# Fitting a nanobody to the strands of Cas2

The surface this nanobody covers is made mostly of beta strands, with hydrophobic side chains lying beside polar ones. It belongs to the bacterial CRISPR-associated endoribonuclease Cas2. All structures and binding outcomes here are a model's in silico predictions, not measurements.

Target sequence: MLLISYDISDTKLRTRFAKFLKKFGERLQYSVFEIRNSERVLINIETQIKQYFEKKFSQNDSIIIFHMSAHCKITRYGFAKNQETDLLIL

Starting nanobody: QVQLQESGGGLVQAGGSLRLSCAASGSIAGALLLGWYRQAPGKEREFVAAILNETITVYADSVKGRFTISRDNAKNTVYLQMNSLKPEDTAVYYCAVVLSRRDLQIYWGQGTQVTVSS

Predicted starting complex, target first:
Amino acid sequence: MLLISYDISDTKLRTRFAKFLKKFGERLQYSVFEIRNSERVLINIETQIKQYFEKKFSQNDSIIIFHMSAHCKITRYGFAKNQETDLLIL
Amino acid sequence: QVQLQESGGGLVQAGGSLRLSCAASGSIAGALLLGWYRQAPGKEREFVAAILNETITVYADSVKGRFTISRDNAKNTVYLQMNSLKPEDTAVYYCAVVLSRRDLQIYWGQGTQVTVSS
């Protein structure tokens, strides 16, 4: 099982990502999906993130994938909100 | 950084109930993920239940309708209520916490044994 939590600021990109995820799973919250994973489904999702969605991120966009069916592996694409604030704090 | 300690495991007959607790050494309020995993002898660890973003509860199909995850932020404790227990629920149960989107490290407890006899 995958849980995918995303924070994508551009409405067209966010809507396109949600429509993409609906092919594989169920929306649990506005920006959270549950996906019954197989290795092939996970590869497909990550390929589309790397080849299309991540390339179109603004500086505060991110996608987090929780791999819940094993050791709770977590993968993040993009950056968390407040990246500019974090840089100024340093 | 947080330390986690599970308790409440033990021996129970099939059809019985147990409530597991996971005490955290620090605040779990606002945690990105609070979860329970289990590992039976000779098997890989598997997902049981989680609370995501404080509000979303998710369960493995094998435990839906029988197990309930909850939390008490004032006590920094995560619970797993286990009802209608079956022998296949026999495992060591681990709690897991992810504190924020910025810190994606998973903190694990030491585990508590649950044994369900027929």

Numbering runs sequentially along each chain and follows no antibody scheme. Each step mutates the running best, initially the starting nanobody, in its binding loops (CDR1, CDR2 and CDR3).

## CDR3 beside target C72 and I74

What does trimming a CDR3 side chain with I106->V do? Predicted affinity holds about level, and the start remains the running best. Valine touches target C72 and I74 just as isoleucine does, so the extra carbon seems dispensable.

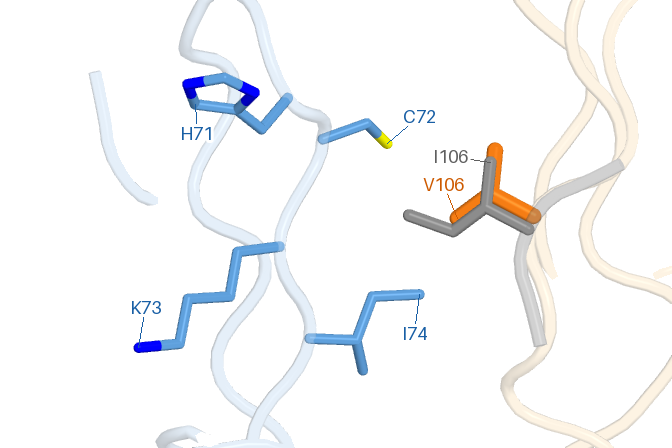
I106->V beside target C72 and I74, with the old side chain gray, the new one orange and target residues blue. Only one of the repeated predictions is pictured each time, with dashes for its possible hydrogen bonds; the discussion ignores those that don't recur across predictions.

What about a charge at that position, I106->D? Predicted affinity falls steeply, and isoleucine stays. The model cannot place this variant reliably, but a carboxylate is plausibly costly to bury where isoleucine meets target C72 and I74.

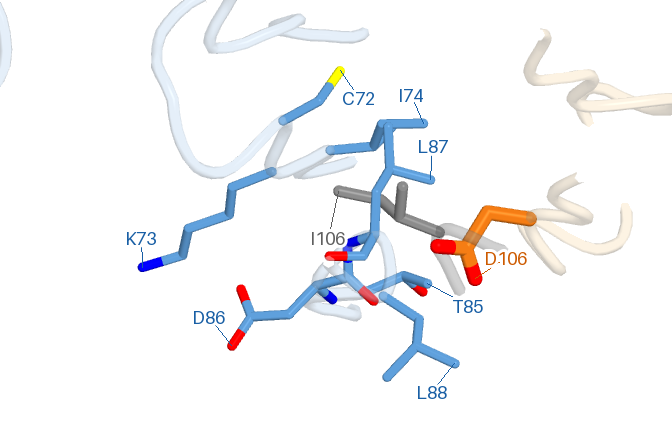
I106->D with target C72, K73, I74 and T85 to L88.

## The loops around target F66 and M68

How does lengthening a CDR2 side chain with A50->M play out? The nanobody is predicted to bind more tightly and becomes the running best. Alanine only grazes target M68, whereas methionine reaches target C72, perhaps filling a gap. The pose also shifts, bringing binder L33 and Y37 against target L90.

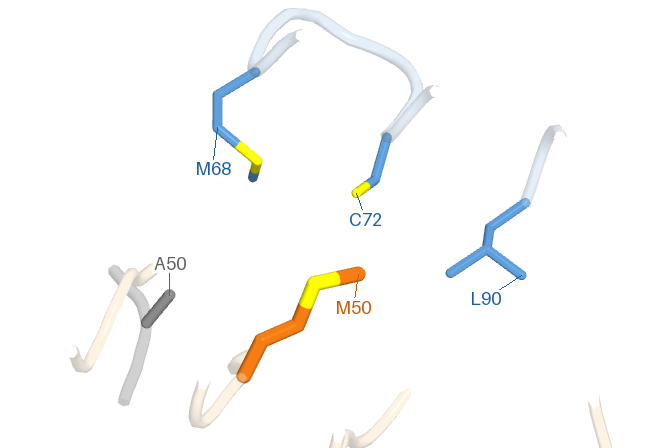
A50->M among target M68, C72 and L90.

What follows from pairing L52->I with I56->T in CDR2? The pair is computed to be unfavorable and is dropped. Binder I52 keeps target L3 and F66 but loses M68, while binder T56 gives up target L3 and V32 for L28 and a hydrogen bond to Q29. Poorer hydrophobic packing may be the cost, though neither mutation is tested alone.

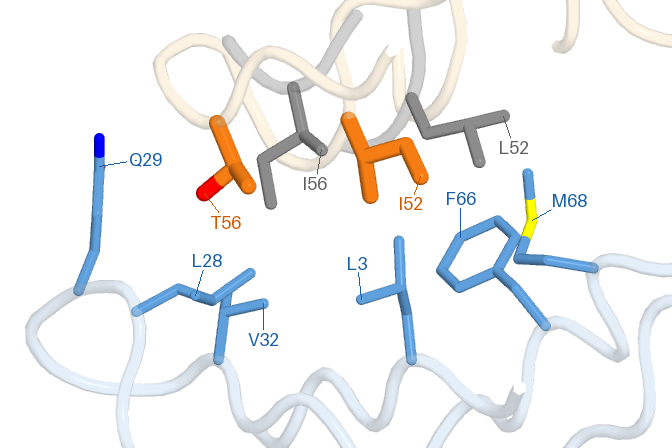
L52->I and I56->T with target L3, L28, Q29, V32, F66 and M68.

How does an aromatic ring in CDR1, L33->F, fare? Predicted affinity falls, so leucine is kept. The side chain switches from target L90 to F66, and binder M50 loses target C72, suggesting that the ring disturbs nearby packing.

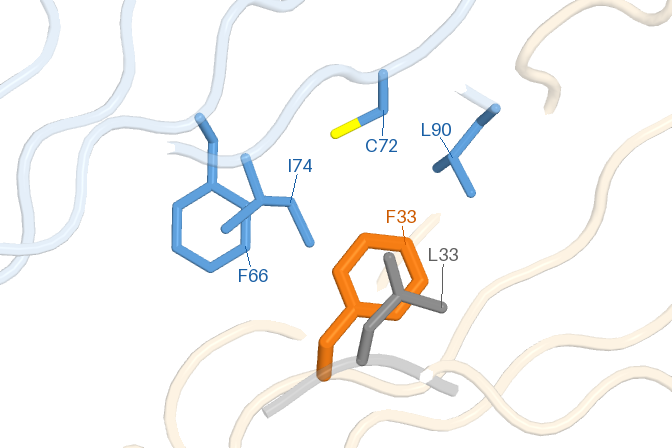
L33->F near target F66, C72, I74 and L90.

## From target S5 across to R76

What happens when R101->V shortens a CDR3 side chain? The variant is predicted to bind more weakly and is set aside. Valine still touches target I64 and F79 and keeps the backbone hydrogen bond to R76. It cannot make arginine's hydrogen bonds to target S5 and S62, which may be part of the loss.

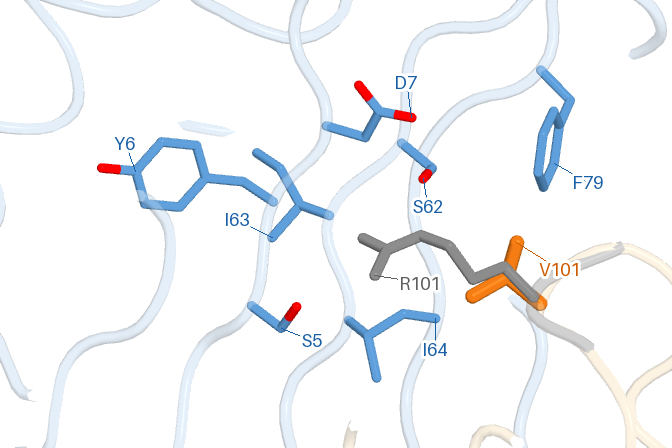
R101->V with target S5, S62, I64 and F79.

And a proline in CDR2, L52->P? It is predicted to destabilize the complex greatly, so leucine remains. No trustworthy pose emerges. Leucine rests against target L3, F66 and M68, and proline may both shorten that reach and distort the backbone.

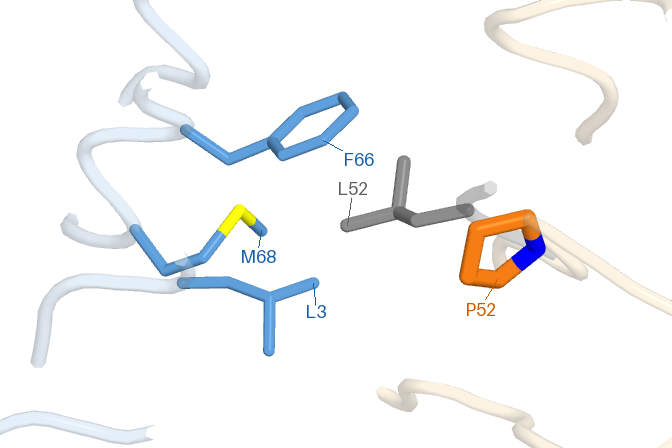
L52->P laid onto the earlier design's pose, beside target L3, F66 and M68.

What do neighboring aromatics in CDR3, R101->Y and R102->F, bring? By the model, this nanobody is far less likely to bind, and both arginines stay. Binder R101 hydrogen-bonds to target S5 and S62, and binder R102 to target N60. Those bonds may be missed, but the variant's placement is too uncertain to tell.

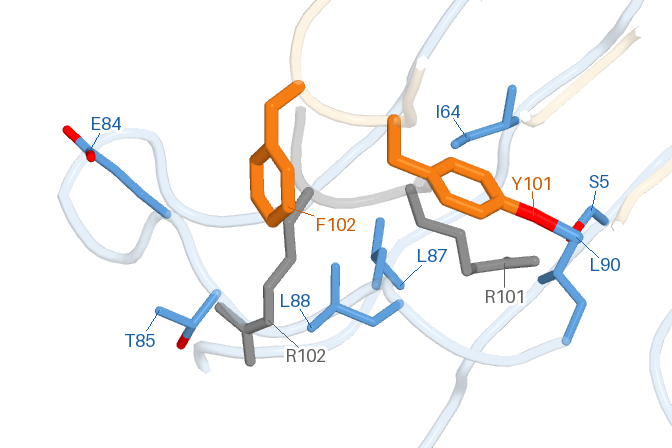
R101->Y and R102->F with target S5, I64, E84, T85, L87, L88 and L90.

How do L32->F in CDR1 and L104->P in CDR3 act together? Predicted affinity falls sharply, and neither is kept. Binder F32 retains target I64 and F66, while binder P104 holds target R76 but loses I74. The pose shifts too, parting binder M50 from target C72. Either mutation could be responsible.

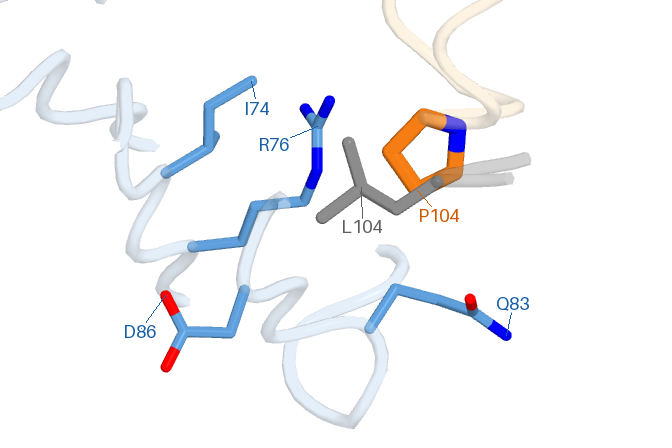
L104->P beside target I74, R76, Q83 and D86.

What comes of swapping polar for hydrophobic with N53->V in CDR2? Predicted affinity rises, making this the running best. Asparagine's hydrogen bond to target S5 gives way to packing against target V32 and F66. These nonpolar neighbors probably suit valine better, and binder R101 still offers the serine a partner.

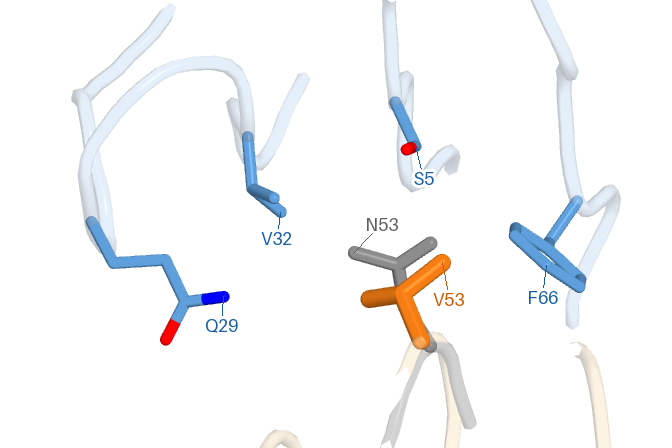
N53->V among target S5, Q29, V32 and F66.

## CDR3 and the target's C-terminal stretch

What does one more carbon in CDR3, V98->L, change? It is computed to be highly unfavorable, so valine stays. Valine sits against target L88, whereas leucine merely brushes I74. Binder Y37 also loses target L90, hinting that the larger shape unsettles this end of the target.

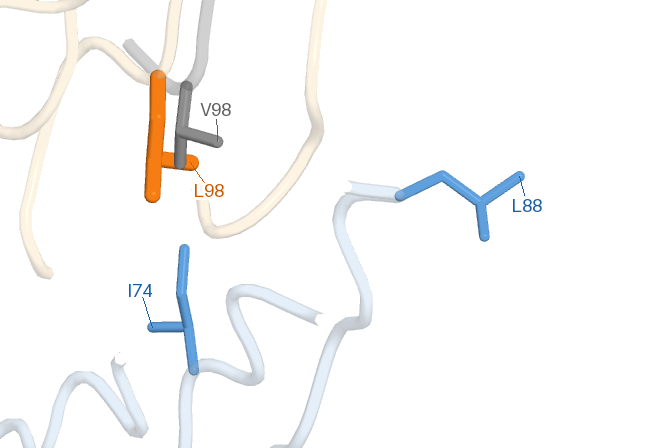
V98->L with target I74 and L88.

What if L104->F is combined with I106->V? The pair is predicted to stabilize the complex and joins the running best. Phenylalanine keeps leucine's contacts with target I74, R76, D86 and L88 and adds T75, T85 and L87. Binder V106 preserves packing against target L88 and L90. The ring's broader reach is a plausible cause, but this step does not isolate it, and the earlier I106->V had different neighbors.

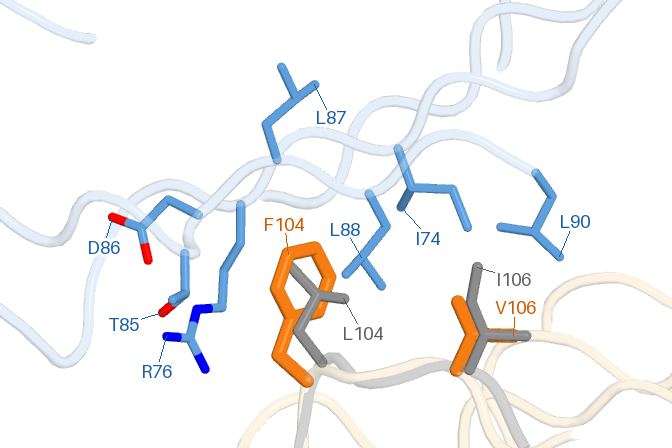
L104->F and I106->V with target I74, R76, T85 to L88 and L90.

## Around target I64 and R76

How does a neutral polar side chain, R101->Q, compare with arginine? The variant is predicted to bind much more weakly and is discarded. Glutamine still hydrogen-bonds to target S5 and S62, but loses target F79 and the backbone bond to R76. Satisfying the serines appears not to be enough.

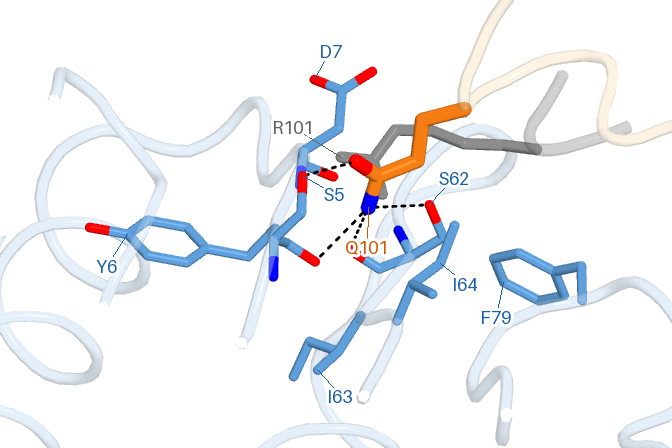
R101->Q with target S5, Y6, D7, S62, I64 and F79.

What happens when L32->M accompanies R101->Q? Predicted affinity falls far below that of the running best, which stands. In a shifted pose, methionine touches target F66 as well as I64, and glutamine keeps the backbone bond to target R76 but still misses F79. Losing that backbone bond is therefore unlikely to be glutamine's whole problem.

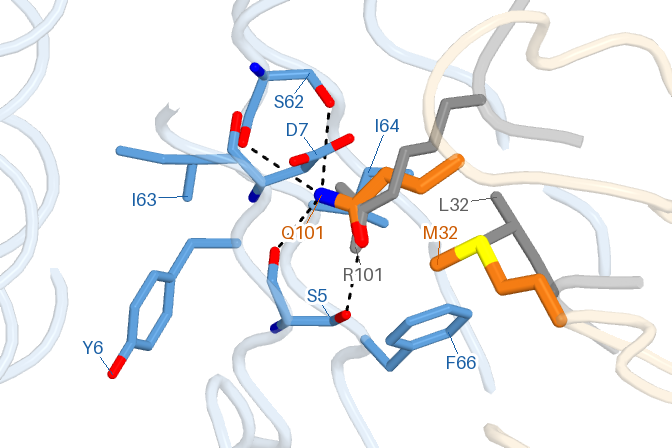
L32->M and R101->Q with target S5, D7, S62, I64 and F66.

And L32->V on its own in CDR1? It is computed to be strongly unfavorable, and leucine is retained. The new valine keeps target I64 and adds F66, so its own contacts do not explain the result. Losses elsewhere may matter: binder F47, V53 and V58 leave target M68, V32 and M1, respectively.

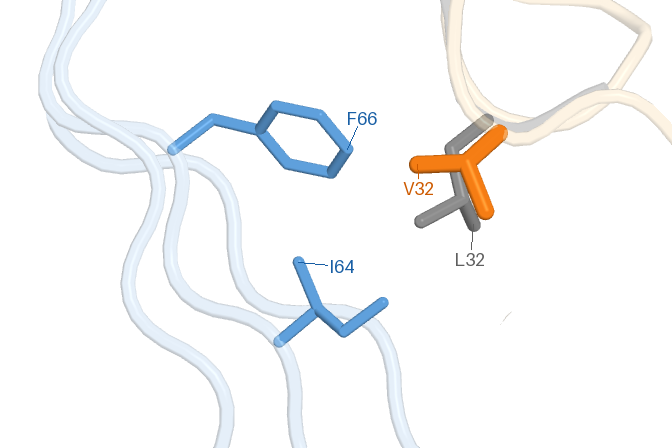
L32->V beside target I64 and F66.

What do the hydrophobic replacements T55->L in CDR2 and R101->F in CDR3 do? By the model, binding becomes far less likely, and both are dropped. Leucine lies against target L28, Q29 and V32 without threonine's hydrogen bond to Q29. Phenylalanine touches target S5 and S62 without bonding to them, and loses F79. Covering polar groups without partnering them may be costly at either site.

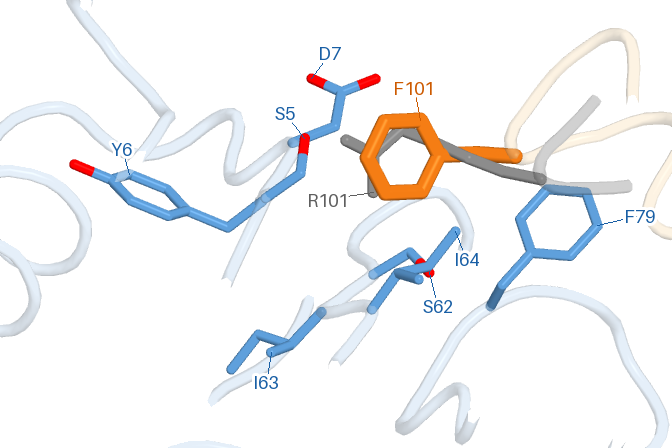
R101->F with target S5, Y6, D7, S62, I64 and F79.

How does exchanging a ring for a branched chain, F104->I, turn out? Predicted affinity falls, so phenylalanine stays. Isoleucine holds target R76, T85 and D86 but loses I74, T75, L87 and L88, supporting the idea that this site rewards a broad side chain.

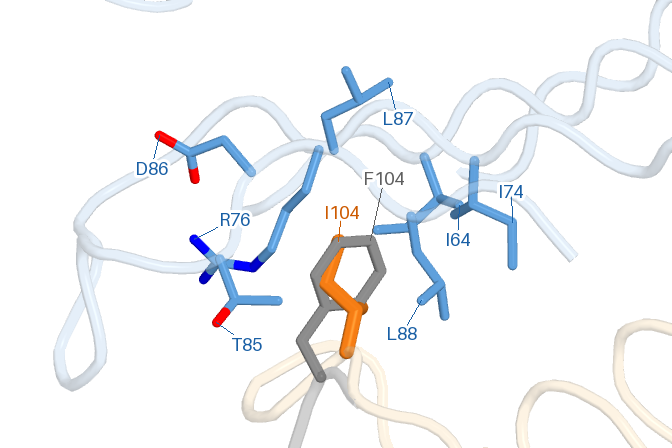
F104->I with target I74, R76 and T85 to L88.

## The whole interface

The overall best design carries A50->M, N53->V, L104->F and I106->V, and is predicted to bind far more tightly than the start, with a confidently modelled interface.

Final nanobody: QVQLQESGGGLVQAGGSLRLSCAASGSIAGALLLGWYRQAPGKEREFVAMILVETITVYADSVKGRFTISRDNAKNTVYLQMNSLKPEDTAVYYCAVVLSRRDFQVYWGQGTQVTVSS

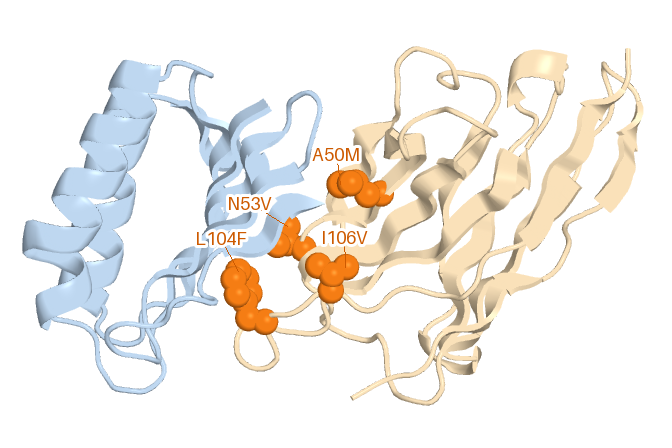
The final complex, with the target pale blue, the binder pale orange and side chains that differ from the start as orange spheres.

What does Cas2 want from a binder? The predictions favor hydrophobic CDR2 side chains across its strands: methionine at 50 against target M68 and C72, leucine at 52 against target L3 and F66, and valine at 53 against target V32 and F66. In CDR3 they favor an aromatic ring at 104, bridging target I74 and R76 to the C-terminal stretch, with valine at 98 and valine or perhaps isoleucine at 106 near target L88.

At binder position 101 they favor arginine over every replacement tried, probably because it both hydrogen-bonds to target S5 and S62 and reaches F79. They disfavor aspartate at binder position 106, proline at 52, leucine at 98, and the replacements tried for the CDR1 leucines at 32 and 33. Even among hydrophobic side chains, the model prefers a particular shape at most of these sites.